Biochemist: The target is a DUF2513 domain-containing protein from Lactobacillaceae: MKLNPDCIRDILLAVEDTSSYGKIISSFELYKSKSLSNYSENEILYHVRQLAWSKMLEQTDFYLDNSFSILDLSPQGHEFLNNIRSDDNWNKTKEFSGKLGSFAISTLQSVASSVMSISIQKYLGL

The starting design is a minibinder of 65 residues: DREAEYYIRALRDNGVTEREVRKLARYVETGRLLQAAILAVILDYLYDTPITREAAEFFARLAAQ

A model of the two together, with the target as the first chain:
Amino acid sequence: MKLNPDCIRDILLAVEDTSSYGKIISSFELYKSKSLSNYSENEILYHVRQLAWSKMLEQTDFYLDNSFSILDLSPQGHEFLNNIRSDDNWNKTKEFSGKLGSFAISTLQSVASSVMSISIQKYLGL
Amino acid sequence: DREAEYYIRALRDNGVTEREVRKLARYVETGRLLQAAILAVILDYLYDTPITREAAEFFARLAAQ
């Protein structure tokens, strides 16, 4: 399955929105989420695995019945989401990653960090 | 890399600022090829010229090797 960058951002937003102190997020909560309703369970599971492997999620467990649990976003996951939350920054991140030929999470992360840095520099007049 | 030096010089000669050109050159010199490619793509987005397009394509290929 190819990486879908919009699915990646939508999962990060859904985890942030669903998380509460000390409570584990179940896969069933994400599968029933309105914000993820356009993605199949297989697409959600695939991208949750990718995010977990990239260390964007905290304490992720995967089970044989295609269920999983997540405690929260990791510190790195919060930072990445902060850089891609803005639709303007996200659209530039996708465009530039596409020109680089990769939607790997590491590429999205590096491009998003650079896009955020440039946006701040332009705002400050630097 | 002679092609990288060509594009850095061509960008300077075609109106890209000295600050941006020096940053690109430093990324190439230090082997940070993904960062060089990201910067070249951003420069092409900002300037939108034939030379910035060619440079972005070159540095993207270089980083992919």

What does the site look like?

Structural biologist: It is helical. The target offers hydrophobic and aromatic side chains at Phe96, Leu100, Val111, Ile120, Tyr123 and Leu124, charges at Lys92, Glu95 and Lys99, and small polar groups at Ser110, Ser114 and Ser119. All the structures and outcomes I describe are predicted rather than measured, and real binding may differ.

Biochemist: How should the binder mutant Val41→Glu rank against the starting design?

Structural biologist: Below it, by prediction. Neither sequence has a reliable placement on the target, so contacts cannot explain the effect of this helix 3 replacement. The start remains the parent sequence, meaning the best design so far, on which each mutant is made.

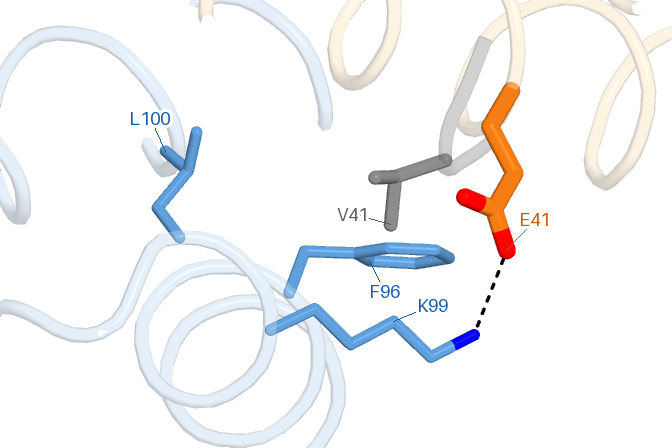
Binder Val41→Glu with target Phe96, Lys99 and Leu100, showing the old side chain in gray, the new one in orange and target residues in blue. Here and below, any dashes link polar atoms that lie close in one sampled model; the discussion ignores those that don't recur across predictions.

Biochemist: With Ala37→Gly, does the binder become less sticky toward the target?

Structural biologist: No, it is predicted to become far stickier, and this mutant becomes the parent sequence. The binder now settles into a defined position, with its Gly37, in helix 3, just brushing target Leu100. Glycine usually costs a helix some stability, so I infer that removing the methyl group pays for this by letting the surfaces approach more closely.

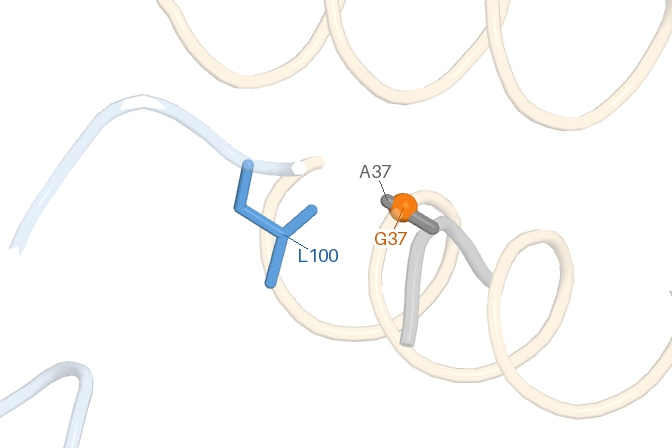
Binder Ala37→Gly with target Leu100.

Biochemist: If Ile38→Met were built, would it beat the parent sequence?

Structural biologist: Probably not; it is expected to fall far short. Binder Ile38, in helix 3, rests against target Ser110 and Val111, whereas the mutant cannot be placed with confidence. A compact, branched side chain may fit this patch better than long, flexible methionine.

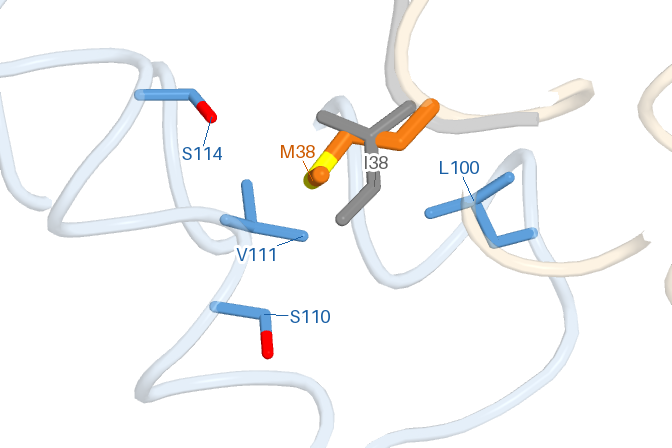
Binder Ile38→Met with target Leu100, Ser110, Val111 and Ser114.

Biochemist: Before I put Leu46→Val/Ala56→Ser on the order sheet, does it hurt binding?

Structural biologist: No, it is predicted to help, and both replacements are carried forward. In binder helix 3, Leu46 has no consistent target contact, but Val46 lies against target Tyr123. Position 56, in helix 4, makes no lasting contact as either alanine or serine. Valine meeting the aromatic ring is a plausible explanation, but neither replacement is tested alone, so neither can take the credit.

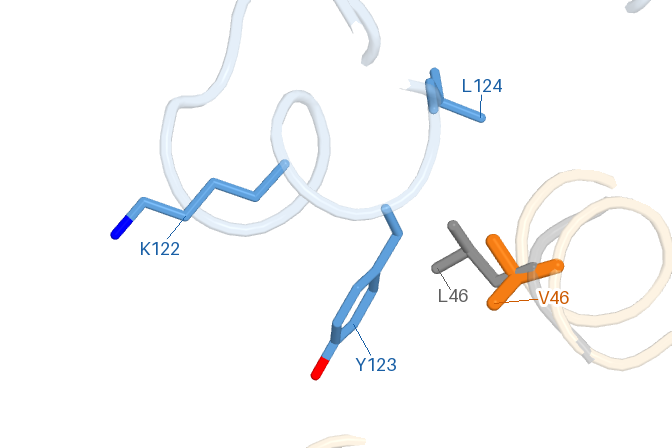
Binder Leu46→Val with target Lys122, Tyr123 and Leu124.

Biochemist: How do you rate Glu20→Met for binding?

Structural biologist: Harmful, according to the prediction. Binder Glu20, in helix 2, grazes target Tyr123, while methionine grazes target Gln121 instead. Such faint contacts explain little, though the carboxylate may suit the neighborhood of a tyrosine hydroxyl better than a nonpolar chain does.

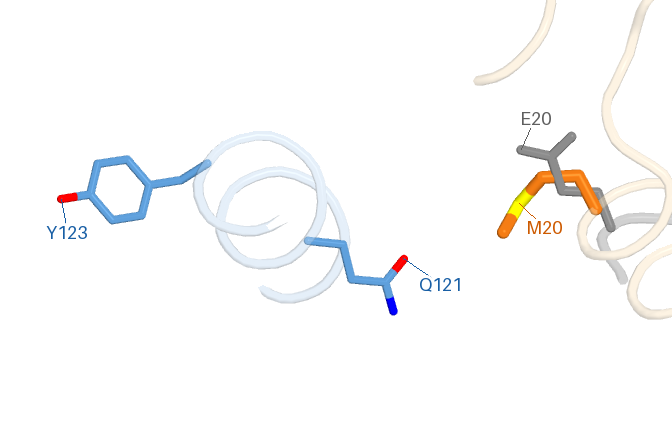
Binder Glu20→Met with target Gln121 and Tyr123.

Biochemist: Does Ile42→Thr leave binding intact?

Structural biologist: No, it severely impairs predicted binding. Ile42, in binder helix 3, sits against target Phe96 and Ile120. Threonine keeps Phe96 but trades Ile120 for target Ile118, which binder Tyr45 and Val46 now also meet. Meanwhile, binder Val41 loses target Lys99 and Leu100. A smaller, polar side chain probably fills this hydrophobic patch poorly, disturbing the packing along the helix.

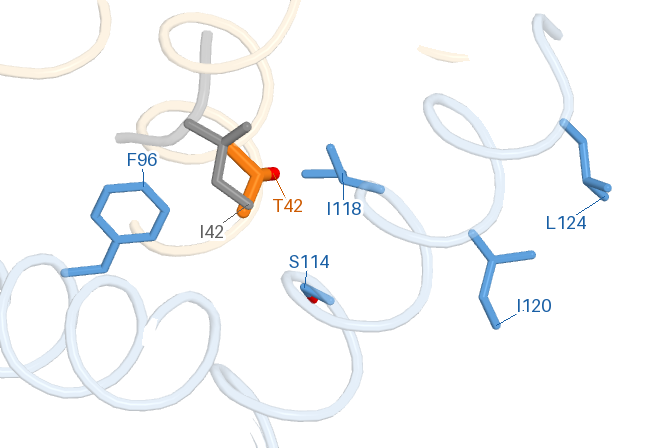
Binder Ile42→Thr with target Phe96, Ile118 and Ile120.

Biochemist: Where does Tyr45→Gly rank against the parent sequence?

Structural biologist: Far below it in computed binding. Binder Tyr45, in helix 3, hydrogen-bonds to target Lys92 and packs against that lysine, Phe96 and Leu124. With glycine, no dependable complex emerges. The replacement removes both ring and hydroxyl and may loosen the helix, and any of these could contribute.

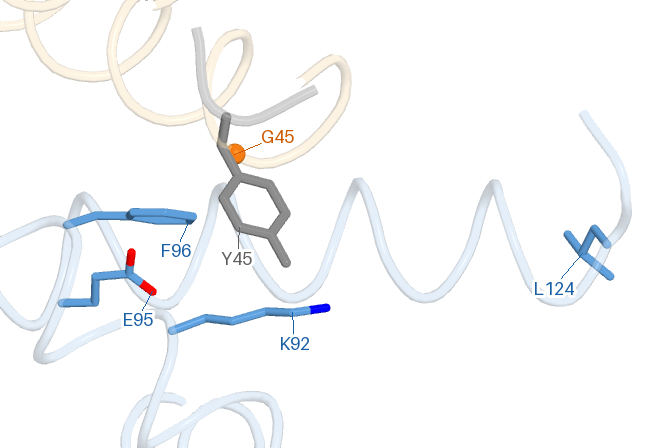
Binder Tyr45→Gly with target Lys92, Glu95, Phe96 and Leu124.

Biochemist: Does Thr17→Pro make the binder less sticky?

Structural biologist: No, it is modelled as stickier, and Pro17 joins the parent sequence. Thr17, in a binder loop, has no regular partner on the target. Proline lightly touches target Tyr123, and elsewhere binder Gln35 gains a hydrogen bond to target Ser114. Proline restricts the backbone, so it may help by steadying the loop and adjusting how the helices sit.

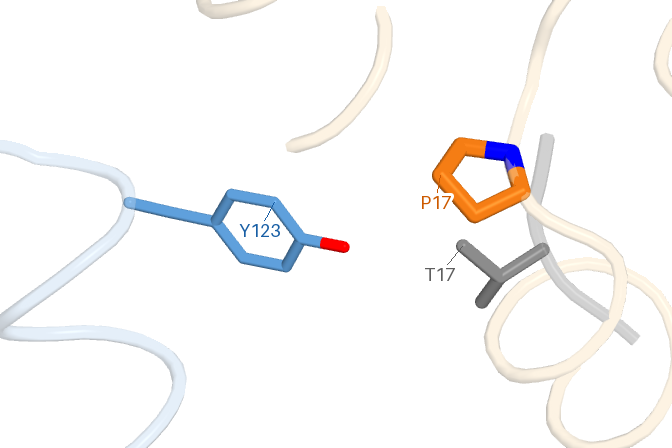
Binder Thr17→Pro with target Tyr123.

Biochemist: Assuming Glu20→Leu/Ile38→Leu were built, would it outdo the parent sequence?

Structural biologist: Probably not; its predicted binding is much weaker. In the current parent sequence, binder Glu20 lies against target Tyr123 and hydrogen-bonds to it. Leu20 cannot make that bond and meets target Leu124. Binder Leu38 keeps target Val111 but exchanges Ser110 for Phe96 and Leu100. The binder shifts, and its Leu34, Gln35 and Val41 lose target Ser110, Ser114 and Leu100, respectively. The new hydrophobic contacts apparently do not compensate, though I cannot divide the blame between the replacements.

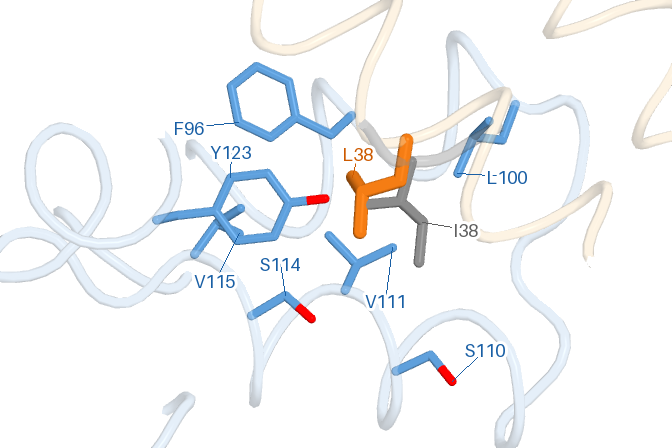
Binder Ile38→Leu with target Phe96, Leu100, Ser110 and Val111.

Biochemist: Before I order Gln35→His/Ala60→Phe, does it hurt binding?

Structural biologist: Yes, predicted binding suffers badly. Binder Gln35, in helix 3, supplies the hydrogen bond to target Ser114, and binder Ala60, in helix 4, nestles against target Leu100. The double mutant has no trustworthy placement. Histidine might miss the bond, or phenylalanine might crowd the interface; this pair alone cannot tell us.

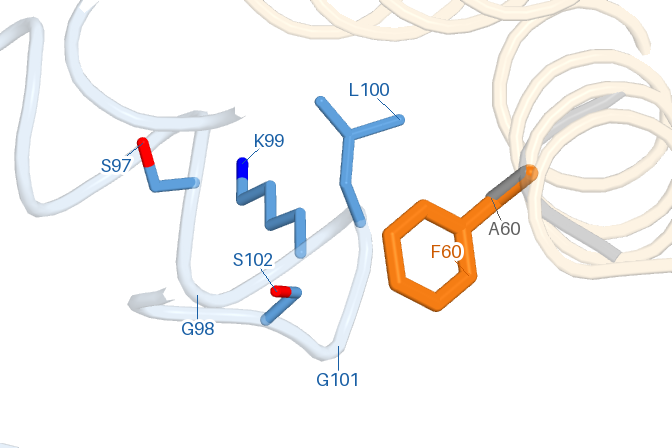
Binder Ala60→Phe, with the mutant laid onto the earlier design's pose, beside target residues including Lys99 and Leu100.

Biochemist: Rate Ile38→Val as a replacement.

Structural biologist: Most likely harmful, going by the prediction. Binder Val38 keeps target Val111 but contacts Leu100 in place of Ser110. Binder Gln35 loses its bond to target Ser114, while binder Tyr45 and Ala60 lose their packing with target Glu95 and Leu100, respectively. Valine branches like isoleucine but is one carbon shorter, which suggests that reach matters here as well as shape.

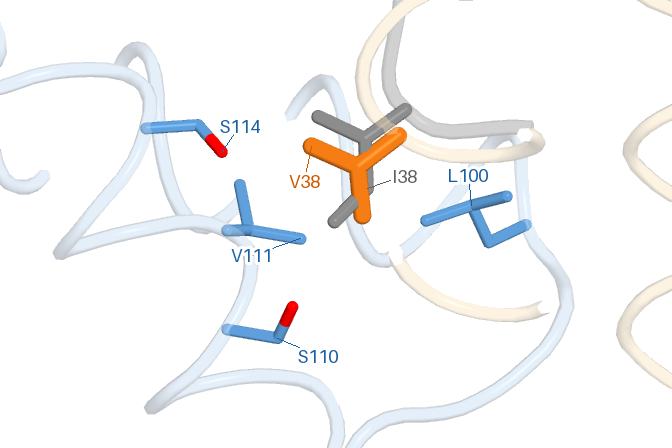
Binder Ile38→Val with target Leu100, Ser110, Val111 and Ser114.

Biochemist: Is binding preserved with Glu20→Arg?

Structural biologist: No, it is expected to weaken greatly. Binder Glu20's hydrogen bond and packing with target Tyr123 give way to a glancing contact with target Gln121. Binder Leu34 and Gln35 lose target Ser110 and Ser114, and binder Ile42 moves from target Ile120 to Ile118. Like methionine and leucine, arginine fails to engage the tyrosine, so glutamate's length and ability to accept a hydrogen bond may be what count.

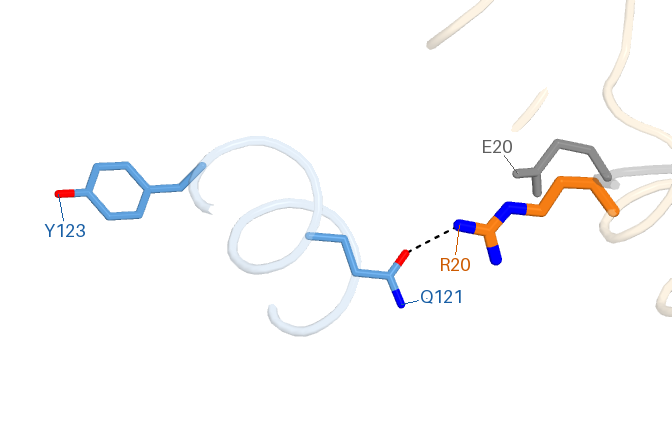
Binder Glu20→Arg with target Gln121 and Tyr123.

Biochemist: How does Lys23→Asn rank against the parent sequence?

Structural biologist: About level in predicted binding, and the parent sequence keeps its lysine. Binder Lys23, in helix 2, only skims target Ser119, and asparagine makes no persistent contact. There seems to be little to lose at this edge of the interface.

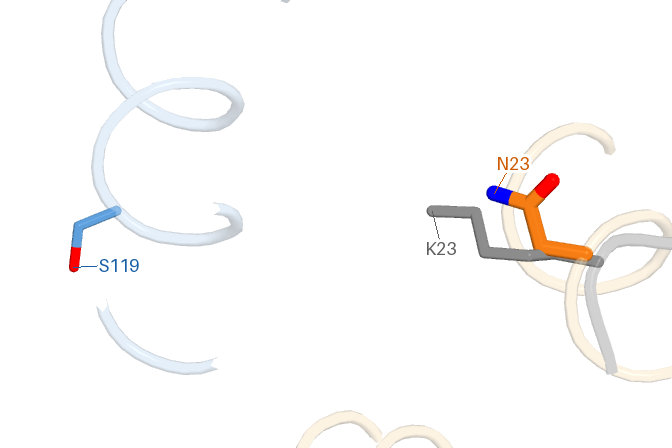
Binder Lys23→Asn with target Ser119.

Biochemist: With Ala60→Glu, is the binder less sticky?

Structural biologist: Yes, far less sticky in the prediction. Where binder Ala60 rests on target Leu100, glutamate forms a salt bridge with target Lys99, and the binder adopts a different pose. A larger, charged group probably cannot fit the original nonpolar contact. A salt bridge can look attractive and still belong to a poorer overall arrangement.

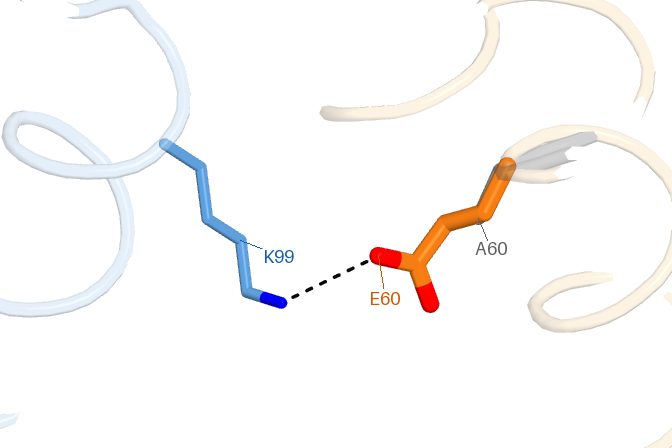
Binder Ala60→Glu with target Lys99, the old binder laid onto the new pose.

Biochemist: Would Ala60→Phe, built on its own, beat the parent sequence?

Structural biologist: Probably not; it is computed to fall far short. Binder Ala60's contact with target Leu100 gives way to a complex too uncertain to interpret. This replacement is therefore enough to cause a large drop without Gln35→His, whose own effect stays unknown. Since glutamate and phenylalanine both fare badly, limited space is the likely constraint.

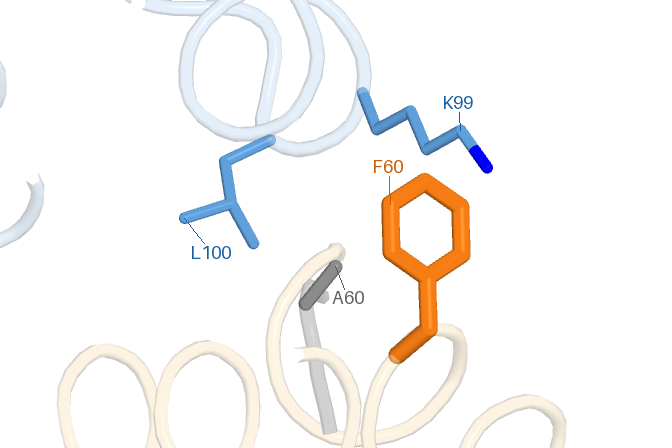
Binder Ala60→Phe with target Lys99 and Leu100.

Biochemist: Before Ile38→Met/Tyr45→Asn goes on the order sheet, does it hurt binding?

Structural biologist: Yes, binding is predicted to suffer heavily. Binder Ile38 covers target Ser110 and Val111, while binder Tyr45 bonds to target Lys92 and lies against it, Glu95, Phe96 and Leu124. With both replaced, no convincing docking remains. Methionine alone is damaging in an earlier parent sequence. Asparagine presumably cannot stand in for the ring, but its share is not isolated.

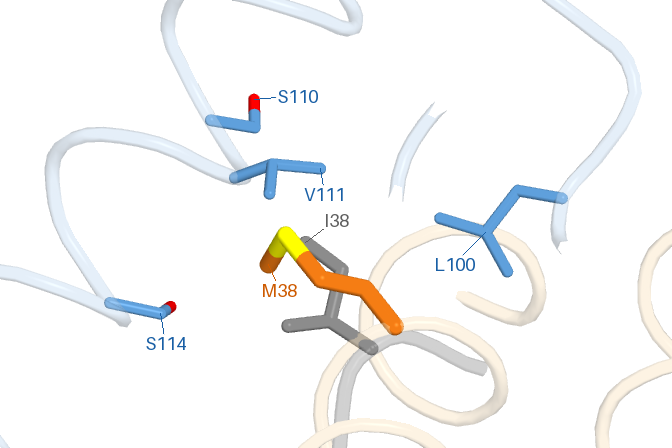
Binder Ile38→Met with target Leu100, Ser110, Val111 and Ser114.

Biochemist: What is your rating of Tyr47→Arg?

Structural biologist: Harmful to modelled binding. Binder Tyr47, in helix 3, has only marginal contact with target Tyr123, and arginine finds no steady partner. Yet binder Glu20 loses both its bond and its packing with Tyr123. Binder Leu34 also moves from target Ser110 to Thr107, and binder Ile42 picks up target Ile118. The ring at position 47 may support the interface indirectly, by keeping other side chains in position.

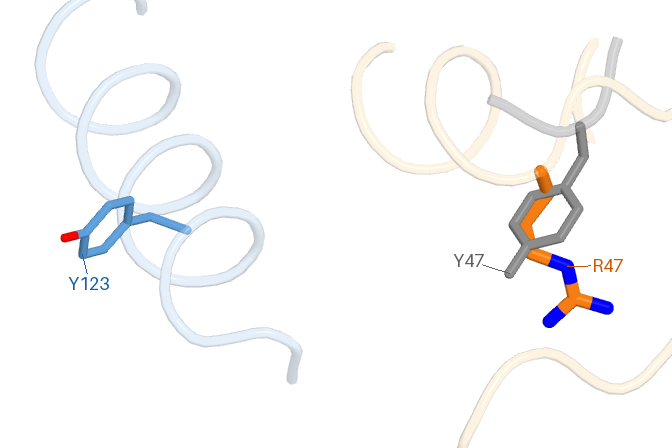
Binder Tyr47→Arg with target Tyr123.

Biochemist: Which design comes out best overall?

Structural biologist: The one carrying Thr17→Pro/Ala37→Gly/Leu46→Val/Ala56→Ser, which has a confidently modelled interface and far better predicted binding than the start: DREAEYYIRALRDNGVPEREVRKLARYVETGRLLQAGILAVILDYVYDTPITREASEFFARLAAQ

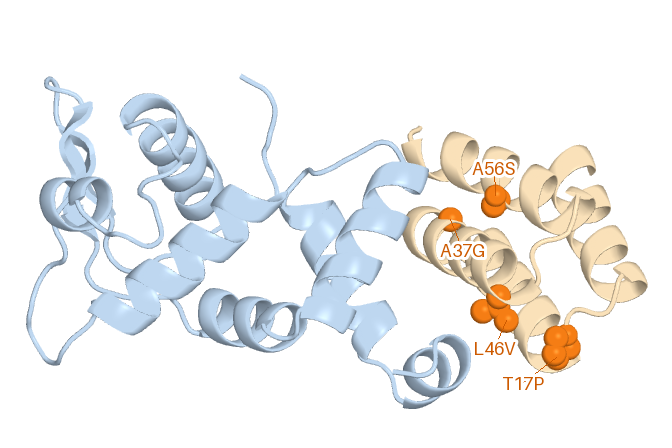
The whole final complex, with the target pale blue, the binder pale orange and the side chains that differ from the start as orange spheres.

Biochemist: So what does this target want from a binder?

Structural biologist: The predictions favor a closely fitted, largely hydrophobic face on helix 3. Binder Leu34 meets target Ser110, and Ile38 meets Ser110 and Val111. Binder Val41 covers target Phe96, Lys99 and Leu100, while Ile42 covers Phe96 and Ile120. Binder Tyr45 adds broad aromatic packing and a hydrogen bond to target Lys92. Around this core, binder Glu20 and Gln35 hydrogen-bond to target Tyr123 and Ser114.

They also favor small binder residues beside target Leu100, namely Gly37 and Ala60, along with proline in the loop at 17. Binder Val46, against target Tyr123, is favored as a pair with Ser56.

They argue against bulk at binder position 60, glutamate at 41, threonine at 42, exchanging Glu20, and giving up the tyrosine at 45 or 47. At 38, even close hydrophobic relatives of isoleucine are best avoided, because the predicted fit appears to depend on exact shape.